# Antibody Fv designs against human Protein yippee-like 1

Target sequence: MVKMTKSKTFQAYLPNCHRTYSCIHCRAHLANHDELISKSFQGSQGRAYLFNSVVNVGCGPAEERVLLTGLHAVADIYCENCKTTLGWKYEHAFESSQKYKEGKFIIELAHMIKDNGWE

Starting Fv: VH: EVQLVESGGGLVKPGGSLRLSCAASGFTFSDYAMHWVRQTPEKRLEWVATIGAKGGYTYFPDSVKGRFTISRDNAKNSLYLQMNSLRAEDTAVYYCARNDWDGDYDGPVIIGVWGQGTTVTVSS VL: DIVMTQTPLSLSVTPGQPASISCKSSQRLPPLRGITDLNWYLQKPGQSPQLLIYYASNRASGVPDRFSGSGSGTDFTLKISRVEAEDVGVYYCMQASKLPFTFGGGTKVEIK

Predicted structure:
């Protein structure tokens, strides 16, 4: 199948054999459903998912922020293809009970669609 | 109805101590981070302390760090502020305040619901 | 510490006329997902503060749509499209992006 306007529109593609989440604005692949850690997160625009790893995602600078679970260093993340803001990455958790989030990515559902493999 | 009722304010000499209490009702207290905010006689608002919903963290500005302790008893729906080594500049109305989002989800802090306040006067 | 500077210090407004309050931070308030932790409070005479606006532009529950907030970075504005008698009081901005949390000095709104 030929891609629409360019031979490559994203830096990375996820395998089609699994359920994928894509950027709602530009359809770049963002995450494999198998990398989902938790659905129990809240962003400012609604529900958010915590992923172990993501693709086609850029990070801003990490900054210390106070969240409901305590002080964290977090970086905004955005779609590398279209630059829309997606969520944040946990760079550091200052509370020991929150360390499981370090290195993980939050993407708000408002910025994702289910793309391949959901049938 | 969400209610926060502060008590324990009064007149105290410099160097003294007071313990403030806040009784919470109308919501599941153990799900919410809680705050103390004070208002000086000049009407300035100053954040004083924050405690996580389960008591897992506390934060203070440098002006009170080491002198004030925040605590909570989730079985009694109560928030406390222990104030030691009080100074004249600690004179204020002290408000108990609830964070607006519950603790089941991680997200930014919003100081939302405020009590009616209790007055602390530190004077010779 | 991030210093929050409000202007003007007071406003005297004819009922039904608009009002605008500025809040400037001494440092950029970094957004988390495009959301800035900048809140607005109203303290009516004899009352405790009440939340009006959160995340710079979101109205709290029960707040009339004549109140609107805007801004990003270091410059934030609260607008009241038509001031009513019940809007009298002191307005405070507050940043919750970085510790310590800090408030502006307040803007008193009165009716002429």
């Amino acid at each position: 199948m030929v891609k629409m306007t360019k031979s490559k529109t994203f830096q990375a593609y996820l395998p089609n054999c699994h359920r994928t989440y894509s950027c709602i604005h530009c359809r770049a692949h963002l995450a494999n459903h198998d990398e989902l850690i938790s659905k129990s997160f809240q962003g400012s625009q609604g529900r958010a998912y915590l992923f172990n790893s993501v693709v086609n995602v850029g990070c801003g600078p990490a900054e210390e922020r106070v969240l409901l679970t305590g002080l964290h260093a977090v970086a905004d993340i955005y779609c590398e293809n279209c630059k829309t803001t997606l969520g944040w990455k946990y760079e550091h958790a200052f509370e020991s009970s929150q360390k499981y989030k370090e290195g993980k990515f939050i993407i708000e559902l408002a910025h994702m669609i289910k793309d391949n493999g959901w049938e | 109805e969400v209610q926060l009722v502060e008590s324990g304010g009064g007149l105290v000499k410099p160097g003294g101590s007071l313990r403030l209490s806040c009784a919470a009702s109308g919501f599941t207290f153990s799900d919410y981070a809680m705050h103390w905010v004070r208002q000086t006689p000049e009407k300035r608002l100053e954040w004083v302390a924050t405690i996580g919903a389960k008591g897992g963290y506390t934060y203070f500005p440098d002006s009170v760090k080491g002198r004030f302790t925040i605590s909570r008893d989730n079985a009694k729906n109560s928030l406390y502020l222990q104030m030691n080594s009080l100074r004249a500049e600690d004179t204020a109305v002290y408000y108990c305040a609830r964070n607006d989002w519950d603790g089941d989800y991680d997200g930014p802090v919003i100081i939302g619901v405020w009590g009616q306040g209790t007055t602390v006067t530190v004077s010779s | 510490d991030i210093v929050m500077t409000q202007t003007p210090l007071s406003l005297s407004v004819t009922p039904g006329q608009p009002a605008s309050i500025s809040c400037k931070s001494s440092q950029r308030l970094p957004p988390l997902r495009g959301i800035t932790d900048l809140n607005w409070y109203l303290q009516k005479p004899g009352q405790s503060p009440q939340l009006l606006i959160y995340y710079a532009s979101n109205r709290a529950s029960g707040v009339p749509d004549r109140f609107s907030g805007s801004g990003s970075g270091t410059d934030f504005t609260l607008k009241i499209s038509r001031v009513e008698a019940e809007d009298v009081g002191v307005y405070y901005c507050m940043q919750a992006s970085k510790l310590p949390f800090t408030f502006g000095g307040g803007t008193k709104v009165e009716i002429k």

The site centres on target residues Glu63 to Leu71, flanked by the Ser40–Ser44 loop and by Val74, Trp88, Tyr90, Glu95 and Lys101. Binder residues are labelled VH or VL, and unlabelled residues belong to the target. Numbering is sequential along each chain. All structures and binding effects here are model predictions, so experiments might show otherwise.

## VL proline 31 to histidine and VL phenylalanine 101 to serine

With these edits, the design likely ranks far below the starting Fv as a binder. Originally, VL Pro31 grazes Arg65 and Asp76, while VL Phe101 rests on Val66. The edited Fv cannot be placed reliably, so contacts cannot explain the drop.

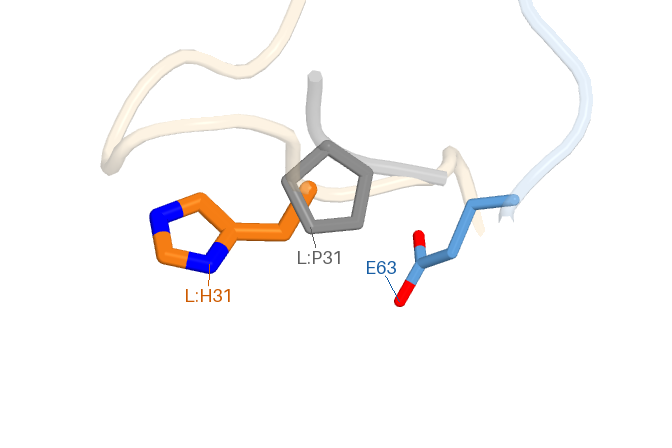
VL proline 31 to histidine near Glu63, with the old binder overlaid on the new pose (old side chain gray, new orange, target residues blue). These views use one predicted model apiece and draw its polar contacts as dashes; a bond that most other predictions lack is treated as absent in the text.

## VL aspartate 37 to tyrosine

The VL Tyr37 form is predicted to grip the target less tightly. Its pose is uncertain, but a neutral ring cannot replace the salt bridge from VL Asp37 to Arg65, a plausible reason for the loss.

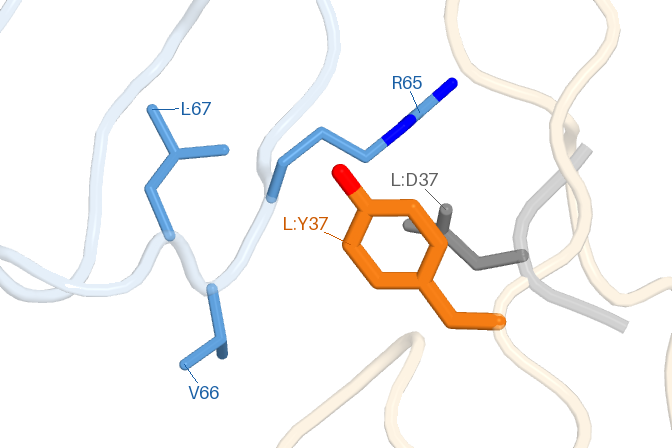
VL aspartate 37 to tyrosine, with Arg65, Val66 and Leu67.

## VL leucine 32 to tyrosine

The takeaway for this edit is that predicted binding holds about steady. VL Leu32 lies against Val74 and Trp88. Tyrosine keeps Trp88, trades Val74 for Ser44, Arg65 and Asp76, and hydrogen-bonds to the Gly87 backbone. VH contacts also shift, so gains and losses may cancel.

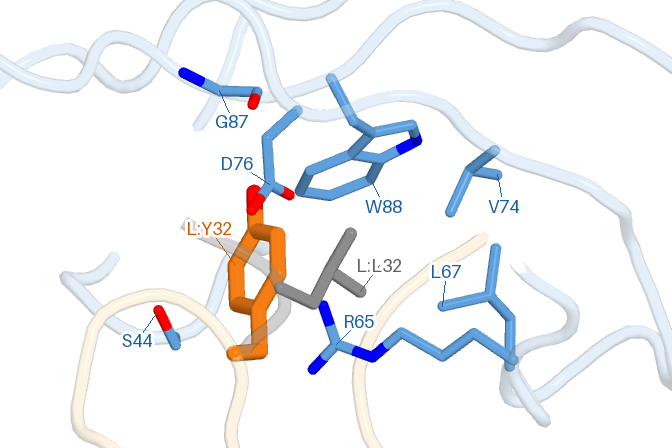
VL leucine 32 to tyrosine, with Ser44, Arg65, Val74, Asp76, Gly87 and Trp88.

## VL proline 30 to arginine

Following this edit, the Fv is expected to bind about as tightly as before. Arginine keeps proline's backbone hydrogen bond to Arg65 and adds a salt bridge to Glu63, perhaps offset by lost VH contacts with Ser40 and Phe41. The starting Fv remains the current lead.

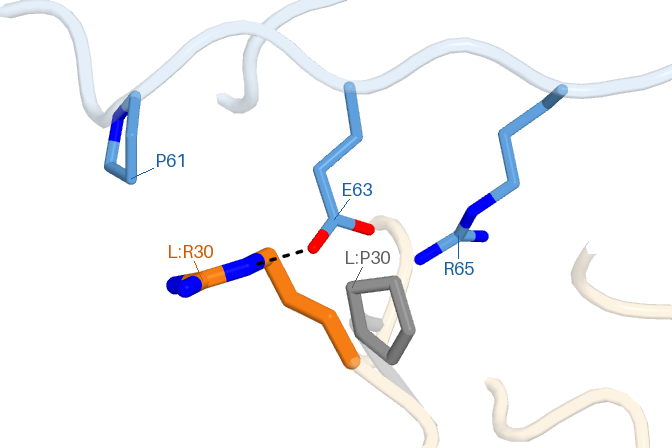
VL proline 30 to arginine, with Pro61, Glu63 and Arg65.

## VH glycine 107 to leucine, VL arginine 33 to methionine and VL serine 97 to threonine

With these edits, the design likely ranks far above the current lead as a binder, and all three carry forward. VH Leu107 keeps glycine's backbone hydrogen bond to Leu68 and reaches Gly43. VL Thr97 settles against Arg65, which serine only brushes.

VL Met33 gives up arginine's hydrogen bond to Ser44 and salt bridge to Glu108, lying instead against Leu67, Val74 and Trp88. That hydrophobic patch plausibly suits a flexible, nonpolar side chain. VH Val109 also gains a backbone hydrogen bond to Val66. No single edit can be credited.

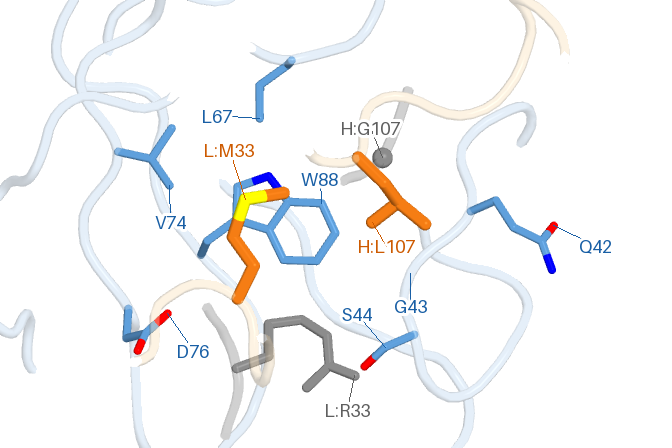
VL arginine 33 to methionine and VH glycine 107 to leucine, with Gly43, Leu67, Val74 and Trp88.

## VH tyrosine 57 to threonine and VL methionine 33 to isoleucine

This form is predicted to grip the target far less tightly. VH Tyr57 spans Leu68 to Gly70 and Glu95 and hydrogen-bonds to the Leu68 backbone, whereas the shorter threonine reaches only Glu95. VL Ile33 leaves Leu67 and Val74 for Thr85 and Gly87. Either loss could contribute.

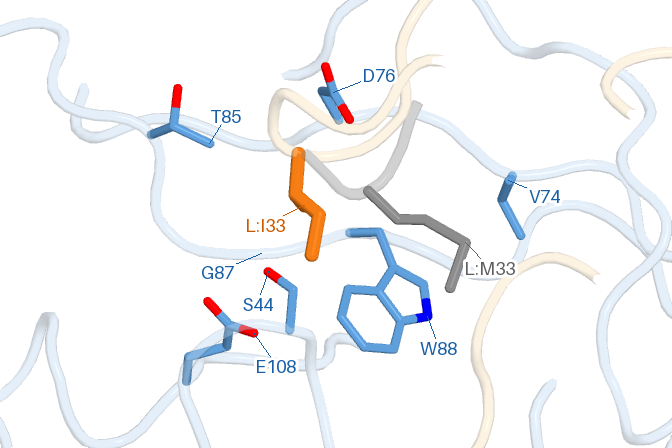
VL methionine 33 to isoleucine, with Val74, Thr85, Gly87 and Trp88.

## VH glycine 56 to aspartate

The upshot of this edit is that modelled binding improves slightly. Glycine only skims Glu95, while aspartate offers a carboxylate that hydrogen-bonds to Ser97, which may explain the gain. This design becomes the current lead.

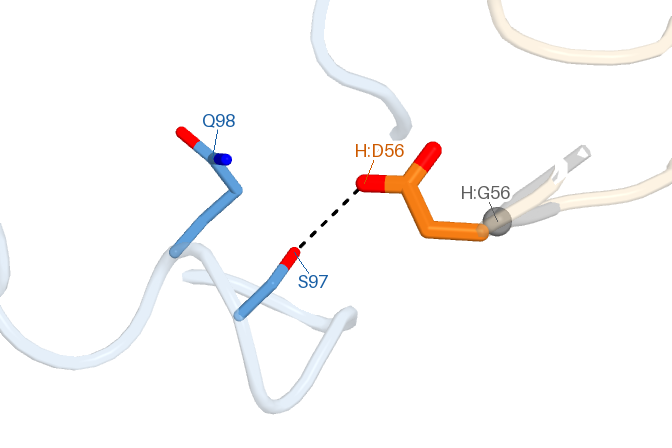
VH glycine 56 to aspartate, with Ser97 and Gln98.

## VH leucine 107 to phenylalanine and VH proline 108 to lysine

Following these edits, the Fv is expected to bind far less tightly. VH Phe107 keeps the Leu68 backbone bond but contacts Gln42 instead of Gly43. VH Pro108 sits against Leu67, while lysine brings a positive charge near Arg65. Repulsion and a looser loop are possible causes, though neither edit is isolated.

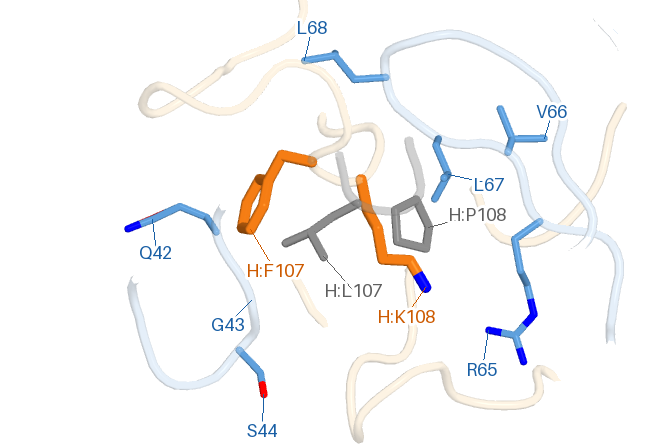
VH leucine 107 to phenylalanine and VH proline 108 to lysine, with Gln42, Gly43, Arg65 and Leu67.

## VH leucine 107 to aspartate, VH proline 108 to aspartate and VL leucine 32 to serine

With these edits, the design likely ranks far below the current lead as a binder. They replace nonpolar side chains that meet Gly43 (VH Leu107), Leu67 (VH Pro108), and Glu63, Arg65 and Val74 (VL Leu32). Polar replacements may be costly to bury, but no dependable pose emerges to check this.

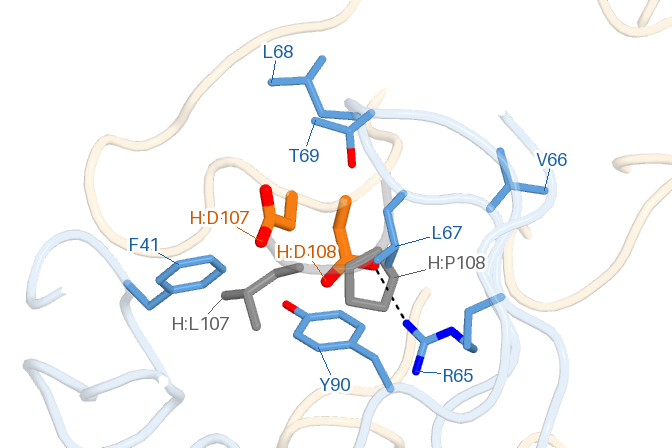
VH leucine 107 and VH proline 108 each to aspartate, with Phe41, Arg65 to Thr69 and Tyr90.

## VH glycine 103 to isoleucine, VH leucine 107 to glycine and VL methionine 33 to phenylalanine

This form is predicted to grip the target much less tightly. VH Ile103 finds no stable partner where glycine grazes Leu68, and VH Gly107 keeps its backbone bond but loses Gly43. VL Phe33 leaves Leu67 and Val74, lying along Thr85 to Trp88, Glu108 and His111. The rigid ring may fit methionine's site poorly, although the other edits could share the blame.

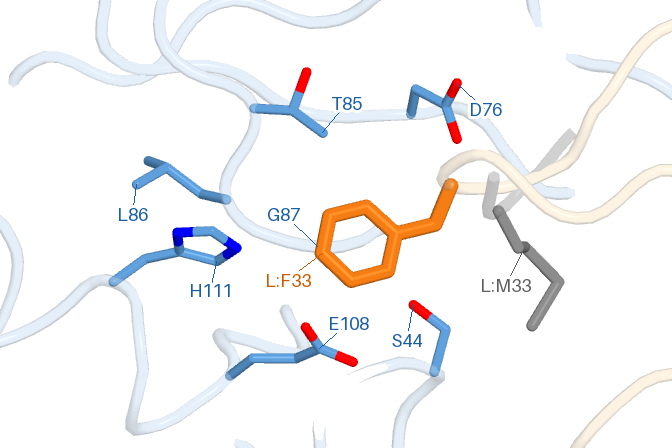
VL methionine 33 to phenylalanine, with Thr85, Leu86, Gly87, Glu108 and His111.

## VH tryptophan 101 to arginine and VH leucine 107 to glycine

The takeaway for this pair is that computed binding holds roughly steady, and the current lead stays. Either residue at VH 101 only brushes Leu68. VH Gly107 again loses Gly43 and keeps the Leu68 bond. This suggests that the leucine side chain is dispensable, unless arginine compensates.

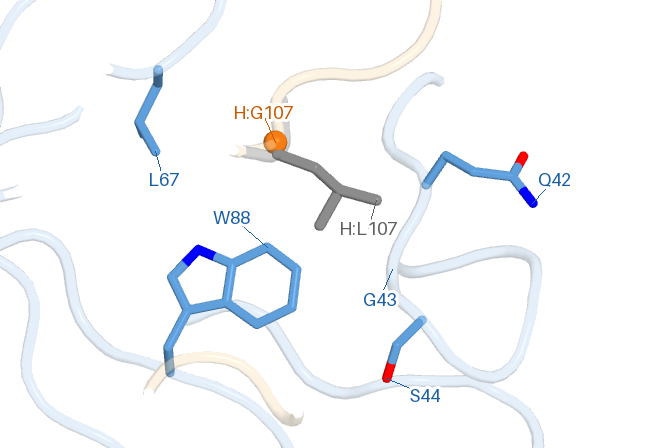
VH leucine 107 to glycine, with Gln42, Gly43, Ser44 and Leu67.

## VH aspartate 104 to glutamate and VL proline 30 to arginine

Following these edits, the Fv is expected to bind slightly more tightly, and it becomes the current lead. VH 104 stays at the fringe near Ser40. VL Arg30 adds a salt bridge to Glu63, and VL Asp37 regains its bridge to Arg65. Since the arginine edit alone makes little difference in the starting Fv, the gain may depend on VH Glu104 or the intervening edits.

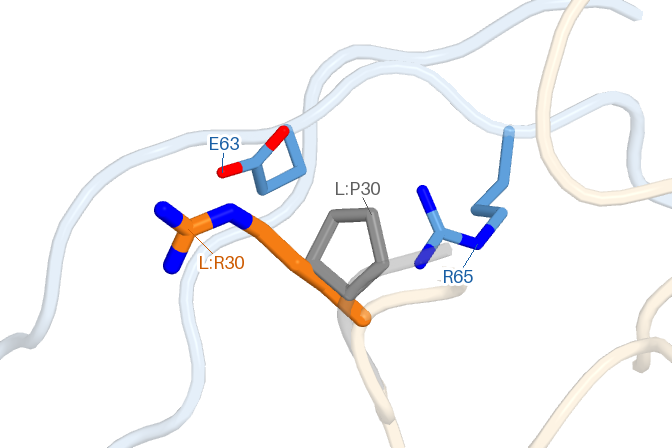
VL proline 30 to arginine, with Glu63 and Arg65.

## VL methionine 33 to isoleucine

With this edit alone, the design likely ranks far below the current lead as a binder. Isoleucine keeps Trp88 and the Asp76 hydrogen bond and picks up Ser44 and Gly87, but loses Leu67 and Val74. The VL Asp37 salt bridge also disappears. Hydrophobicity alone seems insufficient: methionine's slender, unbranched, neutral chain reaches a patch that isoleucine, phenylalanine and arginine all miss.

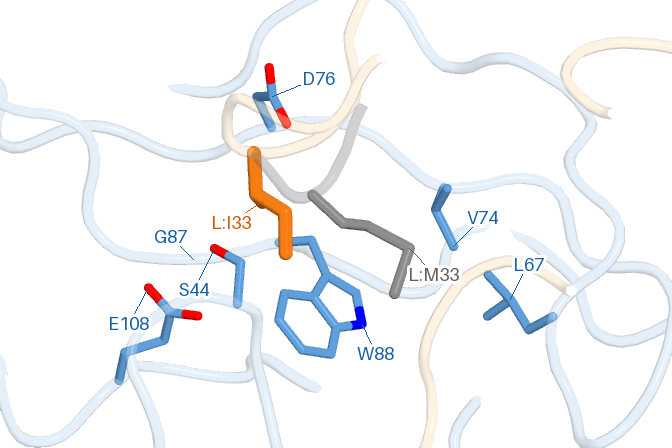
VL methionine 33 to isoleucine, with Ser44, Leu67, Val74, Asp76 and Trp88.

## VH tyrosine 57 to serine and VH aspartate 106 to alanine

This form is predicted to grip the target less tightly. VH Ser57 hydrogen-bonds to Glu95 but gives up tyrosine's hold on Leu68 to Gly70. VH Ala106 touches Phe41 and Trp88, yet cannot make aspartate's hydrogen bonds to Thr69 and Tyr90 or its salt bridge to Lys101. Both edits may contribute, and neither is kept.

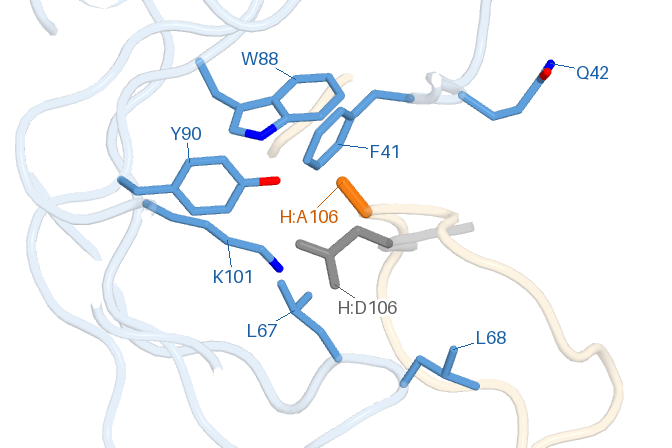
VH aspartate 106 to alanine, with Phe41, Trp88, Tyr90 and Lys101.

## The final design

The best design overall carries VH Asp56, Glu104 and Leu107 with VL Arg30, Met33 and Thr97. Its interface is confidently modelled, and it is predicted to bind far better than the starting Fv.

Final Fv: VH: EVQLVESGGGLVKPGGSLRLSCAASGFTFSDYAMHWVRQTPEKRLEWVATIGAKGDYTYFPDSVKGRFTISRDNAKNSLYLQMNSLRAEDTAVYYCARNDWDGEYDLPVIIGVWGQGTTVTVSS VL: DIVMTQTPLSLSVTPGQPASISCKSSQRLRPLMGITDLNWYLQKPGQSPQLLIYYASNRASGVPDRFSGSGSGTDFTLKISRVEAEDVGVYYCMQATKLPFTFGGGTKVEIK

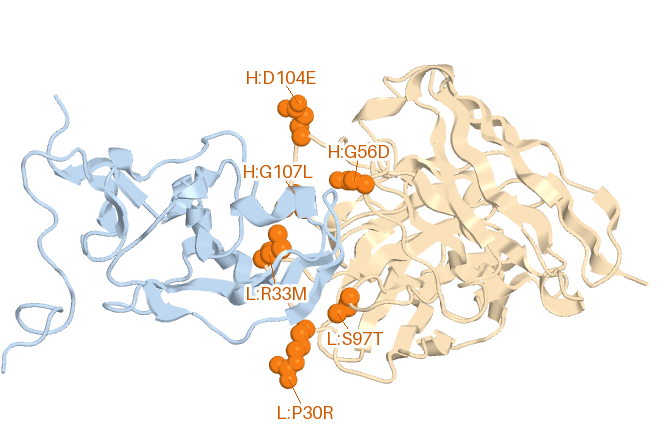
The final complex, with the target pale blue, the binder pale orange and side chains that differ from the start as orange spheres.

## What this target wants from a binder

The predictions favor a VH CDR3 loop whose backbone pairs with Leu68 and Val66 through VH 107 and VH 109. Around it, they favor an aromatic VH Tyr57 over Leu68 to Gly70, an acidic VH Asp106 facing Lys101, VH Pro108 against Leu67 and VL Phe101 against Val66, though these four are tested only in combined edits.

The clearest preference is for flexible, nonpolar methionine at VL 33, against Leu67, Val74 and Trp88. Aspartate is favored at VL 37 beside Arg65 and, slightly, at VH 56 beside Ser97. Arginine at VL 30 complements Glu63, with uncertain benefit of its own.

The predictions argue against isoleucine at VL 33 and tyrosine at VL 37. Less directly, they disfavor a ring at VL 33, small residues at VH 57 and either charge at VH 108.